The target was a DUF3077 domain-containing protein from Pseudomonas.

Target sequence: MDFGSHELEGDAVFSIKADVGLMEGIGLATGLTEGIHQLVHRLQLAANMGETIRTNELRALAFLVDAANTLNRRAQVALEKWEVQP

Starting antibody Fv, heavy chain (HC) and light chain (LC) each numbered sequentially: VH: QVQLLESGGKLVKPGGSLRLSCAASGFTFSDYHMIWIRQAPGKGLEWISYIMAGVDFTIYADSLMGRFTISRDNAKNSLYLQMNSLRTEDTAVYYCARPSLPASSPEALLYGYGHWGQGTLVTVSS VL: DIVMTQSPLSLPVTPGEPASISCRSSQSLVDSDGNQLLEWYLQKPGQSPQLLIYLASNRASGVPDRFSGSGSGTDFTLKISRVEAEDAGVYYCMQAEVYPYTFGGGTKVEIK

The predicted pose of the binder on its target:
């Protein structure tokens, strides 16, 4: 089962290679999501303590969140195709 | 058509609590960071709170941290501001605002707030 | 927090004449990419604010080309080349380099 074989719309900043396996893709999404949770926690503590938060820090975090969402959407599409196979 | 509509503003006594809502339509709400901005009568604009799309991350103006809580419900296309321990200086029109670009754009935080609601008036008075 | 100082506080202008509004920040608004993280907003009488300029010099969608932003570092200017009656209102600068974001005190442009 192939993680990366999906139709894409619009202008993508990056893409996932077509030969990435589904379990590899799920593994990458899981690891990235856990890392995002840890970074969000640290940054939220800094913000709550009144530390300066720069716009570029939030831009970097938003980029990571989008990457994880992209991987998760690809995994969902791949699982839906697998589930409807005769 | 992007629309933002605030509600819940009313007269409240000092020390009271109030929850504001911002109803969003005409766009995919969950794709956007959201902001609250207020304006005391006859005064300038004050940026007060931010909530990120996609993760549970929030920021508050220094003077408001601890009394106000921003939240969102993506299933209801709604942004909220819970205001506790209200003071007379919290009297203002409260606006919700949306960035011009969605959070998926690497430039989403650089292109300003292109969409604003009409505002809801909160009056804190004895 | 970054303090934003606008001048003048009030600016009466004759239609067809140029107008210039100054905004100064207590810290540089240049990010590591060289972006000038300064925005301009207009609030017309009885209306919500509207975005005019982002990244110090870029006009937002639908903003006429008579509006221009310039400046760098800590000193920024909004210019209106030929003021029209519909330009009346209060102009605010806002820094977007560090959270929490902060607005200037506003400049009221009145048409004489």

All structures and binding outcomes described here were computed, not measured.

## Trial 1

Adding HC S104G, HC E107Q and LC L37I was predicted to leave binding about the same. HC G104 and Q107, in CDR-H3, only grazed the target, like their predecessors. LC I37 reached target T55 without evident benefit, and the starting design was retained.

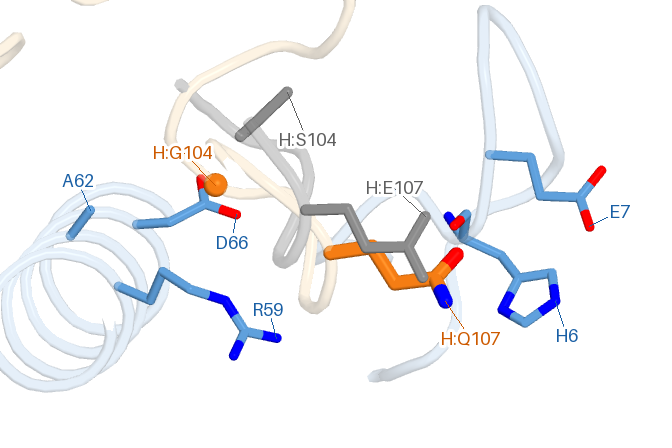
HC S104G and E107Q near target H6, R59 and D66, with old side chains gray, new ones orange and target residues blue. Only one of the repeated predictions is pictured each time, with dashes for its possible hydrogen bonds; the description keeps to bonds found in a majority of the models.

## Trial 2

For the variant with HC L109F, LC S32T and LC A96P, modelled affinity fell below the starting design's. HC F109 and LC P96 preserved their predecessors' contacts, and LC T32 replaced LC D31 in hydrogen bonding to target N56. However, HC Y50 lost target L58, suggesting disturbed hydrophobic packing.

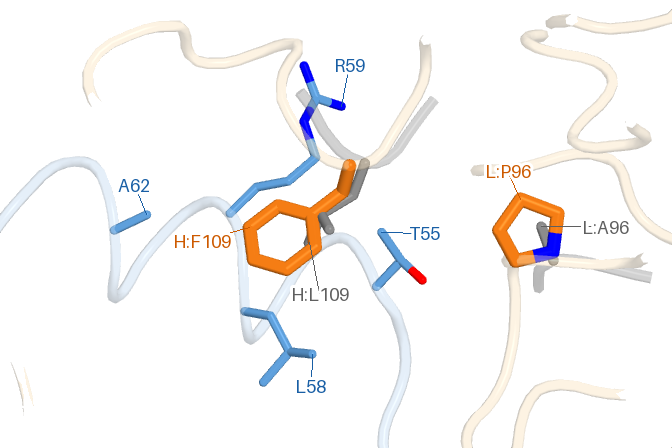
HC L109F and LC A96P near target T55, L58 and R59.

## Trial 3

Predicted affinity for HC F57H, HC P106D and LC D31H went down. In CDR-H2, HC F57 had rested against target L43, Q44, A47 and L58, whereas the more polar histidine made no lasting contact. That loss probably outweighed the bonds to target R59 from HC D106 and LC H31.

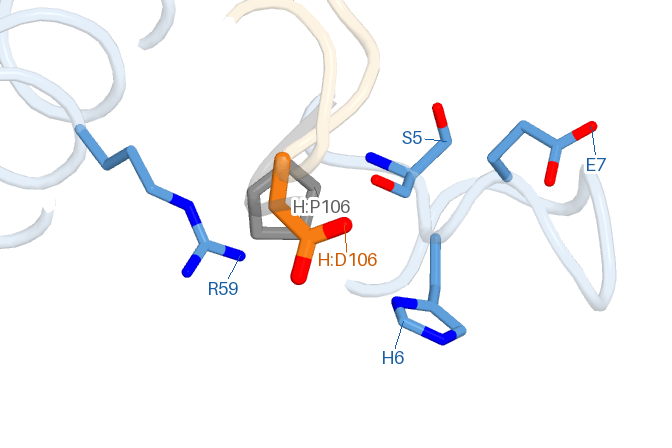
HC P106D near target S5, H6 and R59.

## Trial 4

Binding after HC G54I, I59M and L110R was predicted to be essentially unchanged. HC I54 gained hydrophobic contact with target A62 and V65, and HC M59 with target L58. But HC R110 placed a positive charge beside target R59, and some packing elsewhere disappeared, perhaps cancelling the gains.

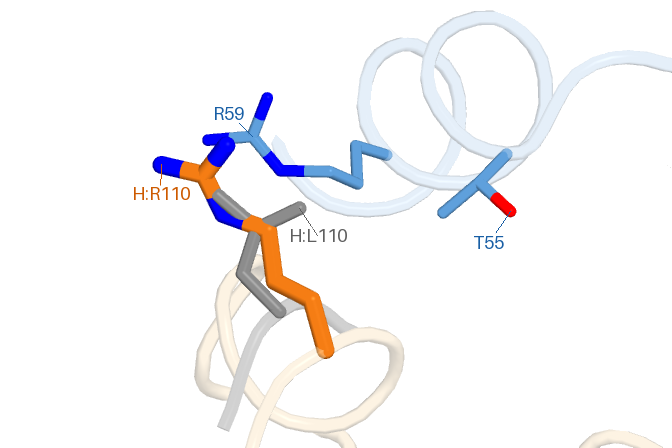
HC L110R near target T55 and R59.

## Trial 5

Adding LC N35S and A96P was expected to weaken binding. Serine gave up only a glancing contact with target R59. Proline kept the backbone hydrogen bond to target T55, but nearby LC Y99 lost target L58. Both proline variants had fared worse, hinting at strain in CDR-L3, though neither isolated the substitution.

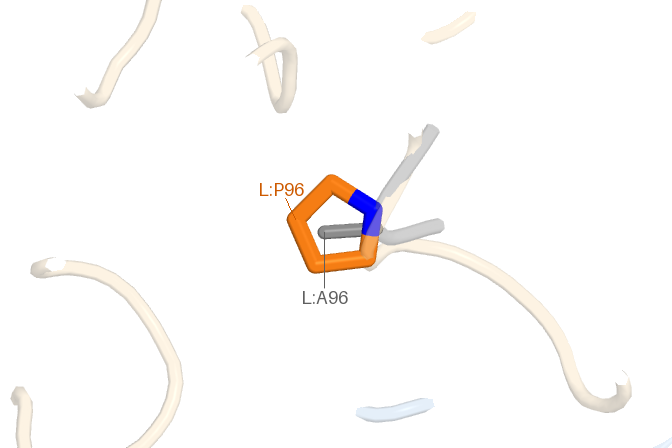
LC A96P, with no target residue close enough to draw.

## Trial 6

The variant carrying HC T58I, LC S32D and LC L37K roughly matched the starting design in computed affinity. HC position 58 bonded to target Q44 through its backbone, which plausibly explained its tolerance of isoleucine. LC D32 stayed clear of the target, while LC K37 met target T55.

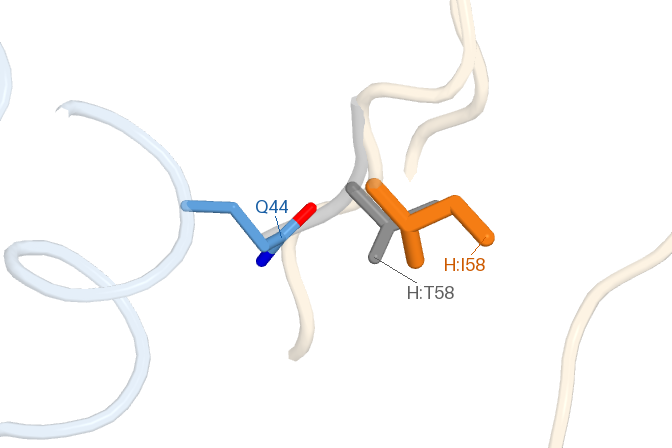
HC T58I beside target Q44.

## Trial 7

Predicted affinity for HC F57P, LC A96D and LC Y99R dropped steeply, and the complex could not be modelled reliably. HC F57 and LC Y99 had both covered target L58. Replacing these aromatic rings while adding charges may have dismantled the hydrophobic center of the interface.

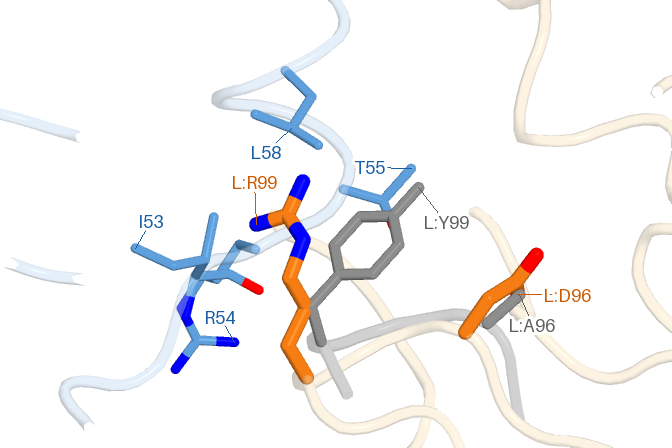
LC Y99R and A96D, overlaid on the earlier pose, near target I53, T55 and L58.

## Trial 8

Binding after HC S105G, HC P106Y and LC Y101R was predicted to improve. HC Y106 kept proline's backbone hydrogen bond to target R59 and added side-chain packing there, perhaps helped by the flexible glycine next door. LC R101 still bonded to target T55, and LC D31 gained a salt bridge to target R59. All three substitutions entered the best design so far.

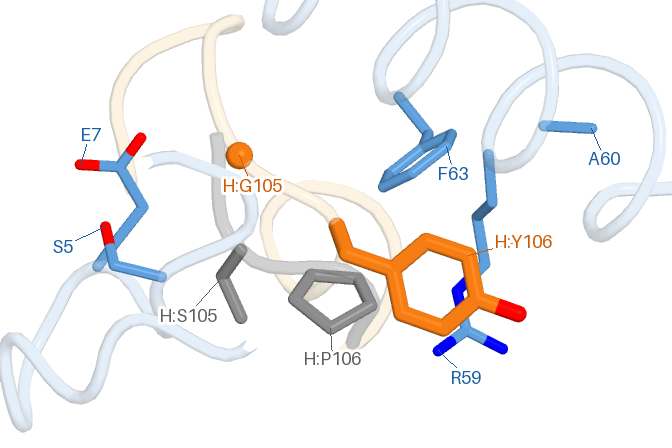
HC P106Y and S105G near target S5, E7, R59 and F63.

## Trial 9

Adding HC L110Y and LC D33E made little difference to predicted binding, and neither was kept. Tyrosine extended leucine's contact with target R59, reaching target T55 and hydrogen bonding to target N56 and R59. Glutamate preserved aspartate's salt bridge to the same arginine. The extra bonds may merely have replaced bonds to water.

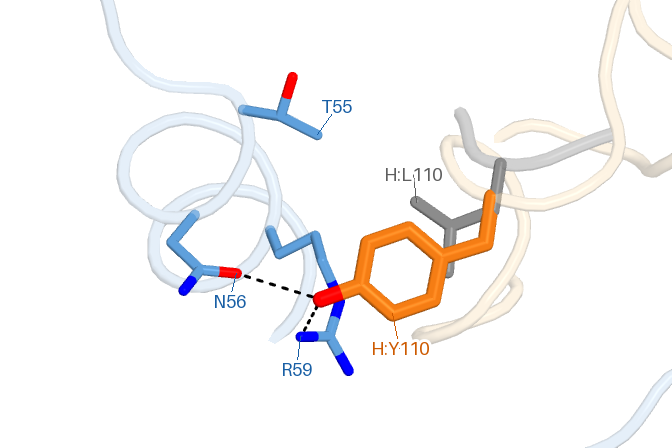
HC L110Y near target T55, N56 and R59.

## Trial 10

For the HC F57T and S104G variant, modelled affinity fell below that of the best design so far. Threonine only brushed target V40 and Q44, abandoning phenylalanine's contacts with target L43 and L58. Since HC S104G had appeared in a neutral trial, the lost ring was the likelier cause.

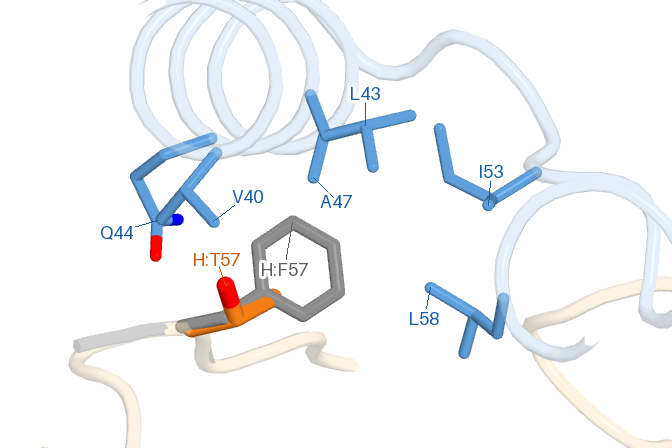
HC F57T near target V40, L43, Q44 and L58.

## Trial 11

Predicted affinity for HC F57G, LC D33E and LC N35I went down. Glycine had no side chain to cover target L43 and L58, again suggesting a need for hydrophobic bulk. LC E33 also lost the salt bridge to target R59, and LC I35 remained peripheral.

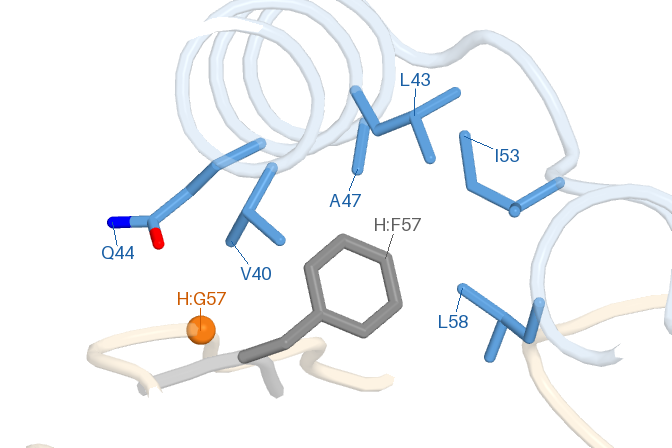
HC F57G near target V40, L43, Q44 and L58.

## Trial 12

Binding after HC D56P, E107Y and L110P was predicted to strengthen. HC P56 settled against hydrophobic target V40, which aspartate had only skimmed. HC Y107 exchanged glutamate's contact with target H6 for packing against target G4 and F63, with backbone hydrogen bonds to target S5 and R59. HC P110 shifted from target R59 to T55, and HC Y106 also left that arginine. CDR-H3 had apparently found a better fit, and all three substitutions were carried forward.

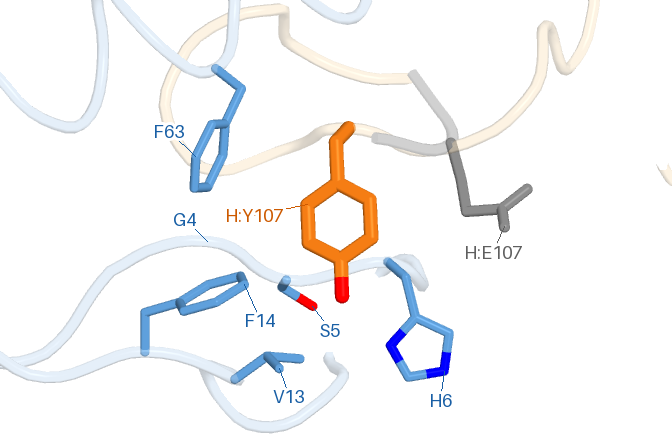
HC E107Y, with the old binder overlaid on the new pose, near target G4, S5 and F63.

## Trial 13

Adding HC Y106Q and LC P100L was expected to weaken binding greatly. HC Y106 had by then lain along target S5, E7 and L8, and glutamine lost those contacts. LC P100 had scarcely met the target but may have shaped CDR-L3, since LC V98 lost target R54. Either substitution could have been responsible.

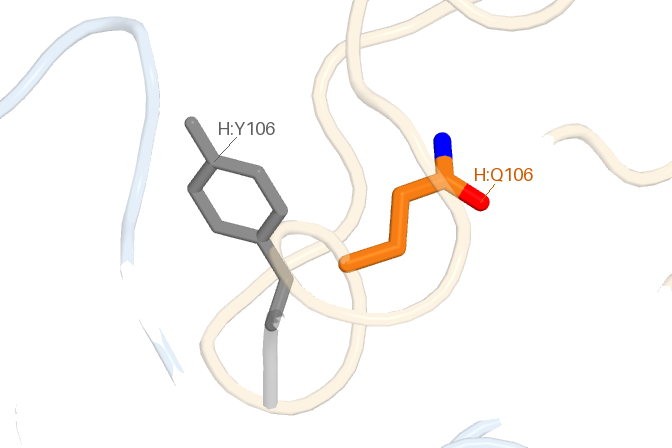
HC Y106Q, with the old binder overlaid on the new pose and no target residue close enough to draw.

## Trial 14

The variant with HC F57L, HC Y107E and LC R101Y about matched the best design so far in computed affinity and was set aside. Leucine retained target L43, Q44 and L58. HC E107 traded target F63 and S5 for H6 and E7, while LC Y101 bonded to target T55 as arginine had. Gains and losses may have offset each other.

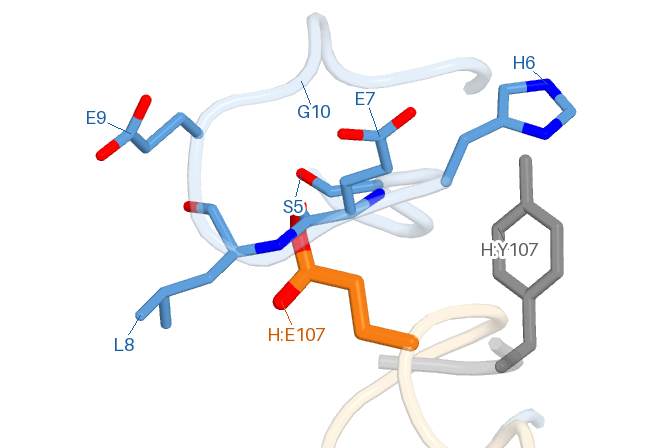
HC Y107E, with the old binder overlaid on the new pose, near target S5, H6 and E7.

## Trial 15

Predicted affinity for HC F57L and Y107F went up, and both joined the best design so far. Leucine again covered target L43 and L58. Phenylalanine kept the target F63 contact and the backbone bond to target S5, and now leaned against target S5 and H6. Comparison with the preceding trial suggested that this ring suited the site better than glutamate, although LC position 101 also differed.

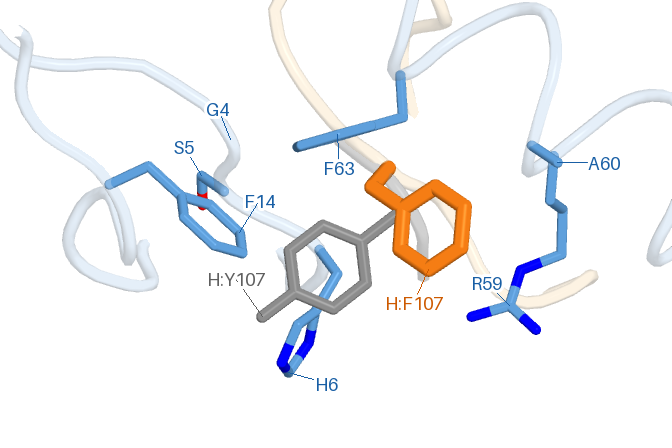
HC Y107F near target S5, H6 and F63.

## Trial 16

Binding after HC L57V and Y111K was predicted to weaken. Valine reached target V40 but was apparently too short for target L43 and L58. HC K111 lost tyrosine's faint contact with target E7, and HC Y106 and F107 loosened their hold around target S5, so either loop could have contributed.

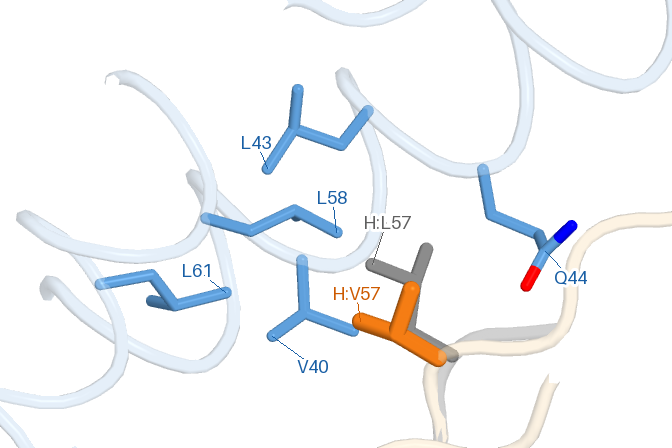
HC L57V near target V40, L43 and L58.

## Trial 17

Adding HC S104P, HC P110G and LC Y99F was expected to reduce binding. HC G110 and LC F99 both lost target T55, though phenylalanine kept target L58 and the backbone bond to target I53. HC P104 hardly met the target, but HC Y106 and F107 lost interactions with target S5, suggesting that relocating a proline had reshaped CDR-H3.

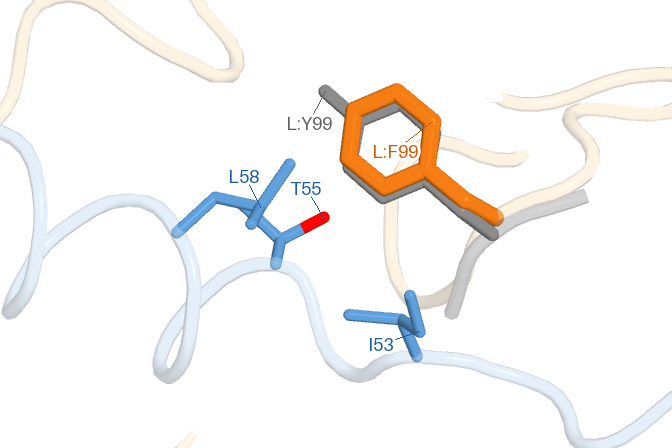
LC Y99F near target I53, T55 and L58.

## Trial 18

For the HC A108V and L109P variant, modelled affinity stayed near that of the best design so far, and neither substitution was kept. Valine preserved the backbone bond to target R59 and added contact with target H6, while proline surrendered most of leucine's contact with target R59, plausibly an even exchange.

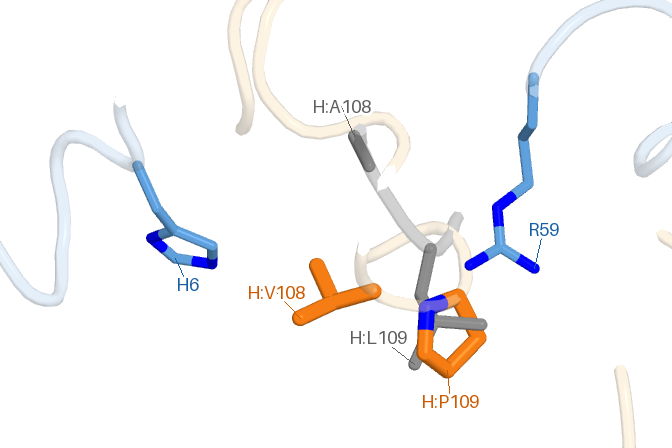
HC A108V and L109P, with the old binder overlaid on the new pose, near target H6 and R59.

## The resulting design

The best design overall came from trial 15 and carried HC D56P, F57L, S105G, P106Y, E107F and L110P, plus LC Y101R. Its interface was confidently modelled, and it was predicted to bind far better than the starting design.

Final sequence: VH: QVQLLESGGKLVKPGGSLRLSCAASGFTFSDYHMIWIRQAPGKGLEWISYIMAGVPLTIYADSLMGRFTISRDNAKNSLYLQMNSLRTEDTAVYYCARPSLPASGYFALPYGYGHWGQGTLVTVSS VL: DIVMTQSPLSLPVTPGEPASISCRSSQSLVDSDGNQLLEWYLQKPGQSPQLLIYLASNRASGVPDRFSGSGSGTDFTLKISRVEAEDAGVYYCMQAEVYPRTFGGGTKVEIK

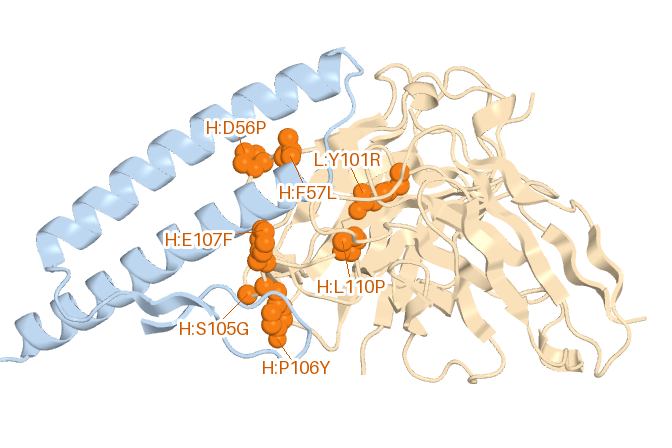
The final complex, with the target pale blue, the binder pale orange and side chains differing from the start as orange spheres.

## What the predictions favored

The predictions favored a sizeable hydrophobic side chain, leucine or phenylalanine, at HC 57 against target L43 and L58, with HC Y50, M52, V55 and P56 covering neighboring helical surface. They also favored aromatic residues at HC 106 and 107, along target S5 to E7 and against target F63, with HC P110 beside target T55 and the HC 108 backbone bonded to target R59.

CDR-L3 held target I53 to T55 through backbone hydrogen bonds, a salt bridge from LC E97 to target R54, and packing by LC V98 and Y99. Either tyrosine or arginine at LC 101 could bond to target T55.

Changes to avoid, all inferred from combined substitutions, were small or polar residues at HC 57, loss of the HC 106 ring, and alteration of LC A96, Y99 or P100. Extra polar bonds around target R59 did not reliably improve predicted binding.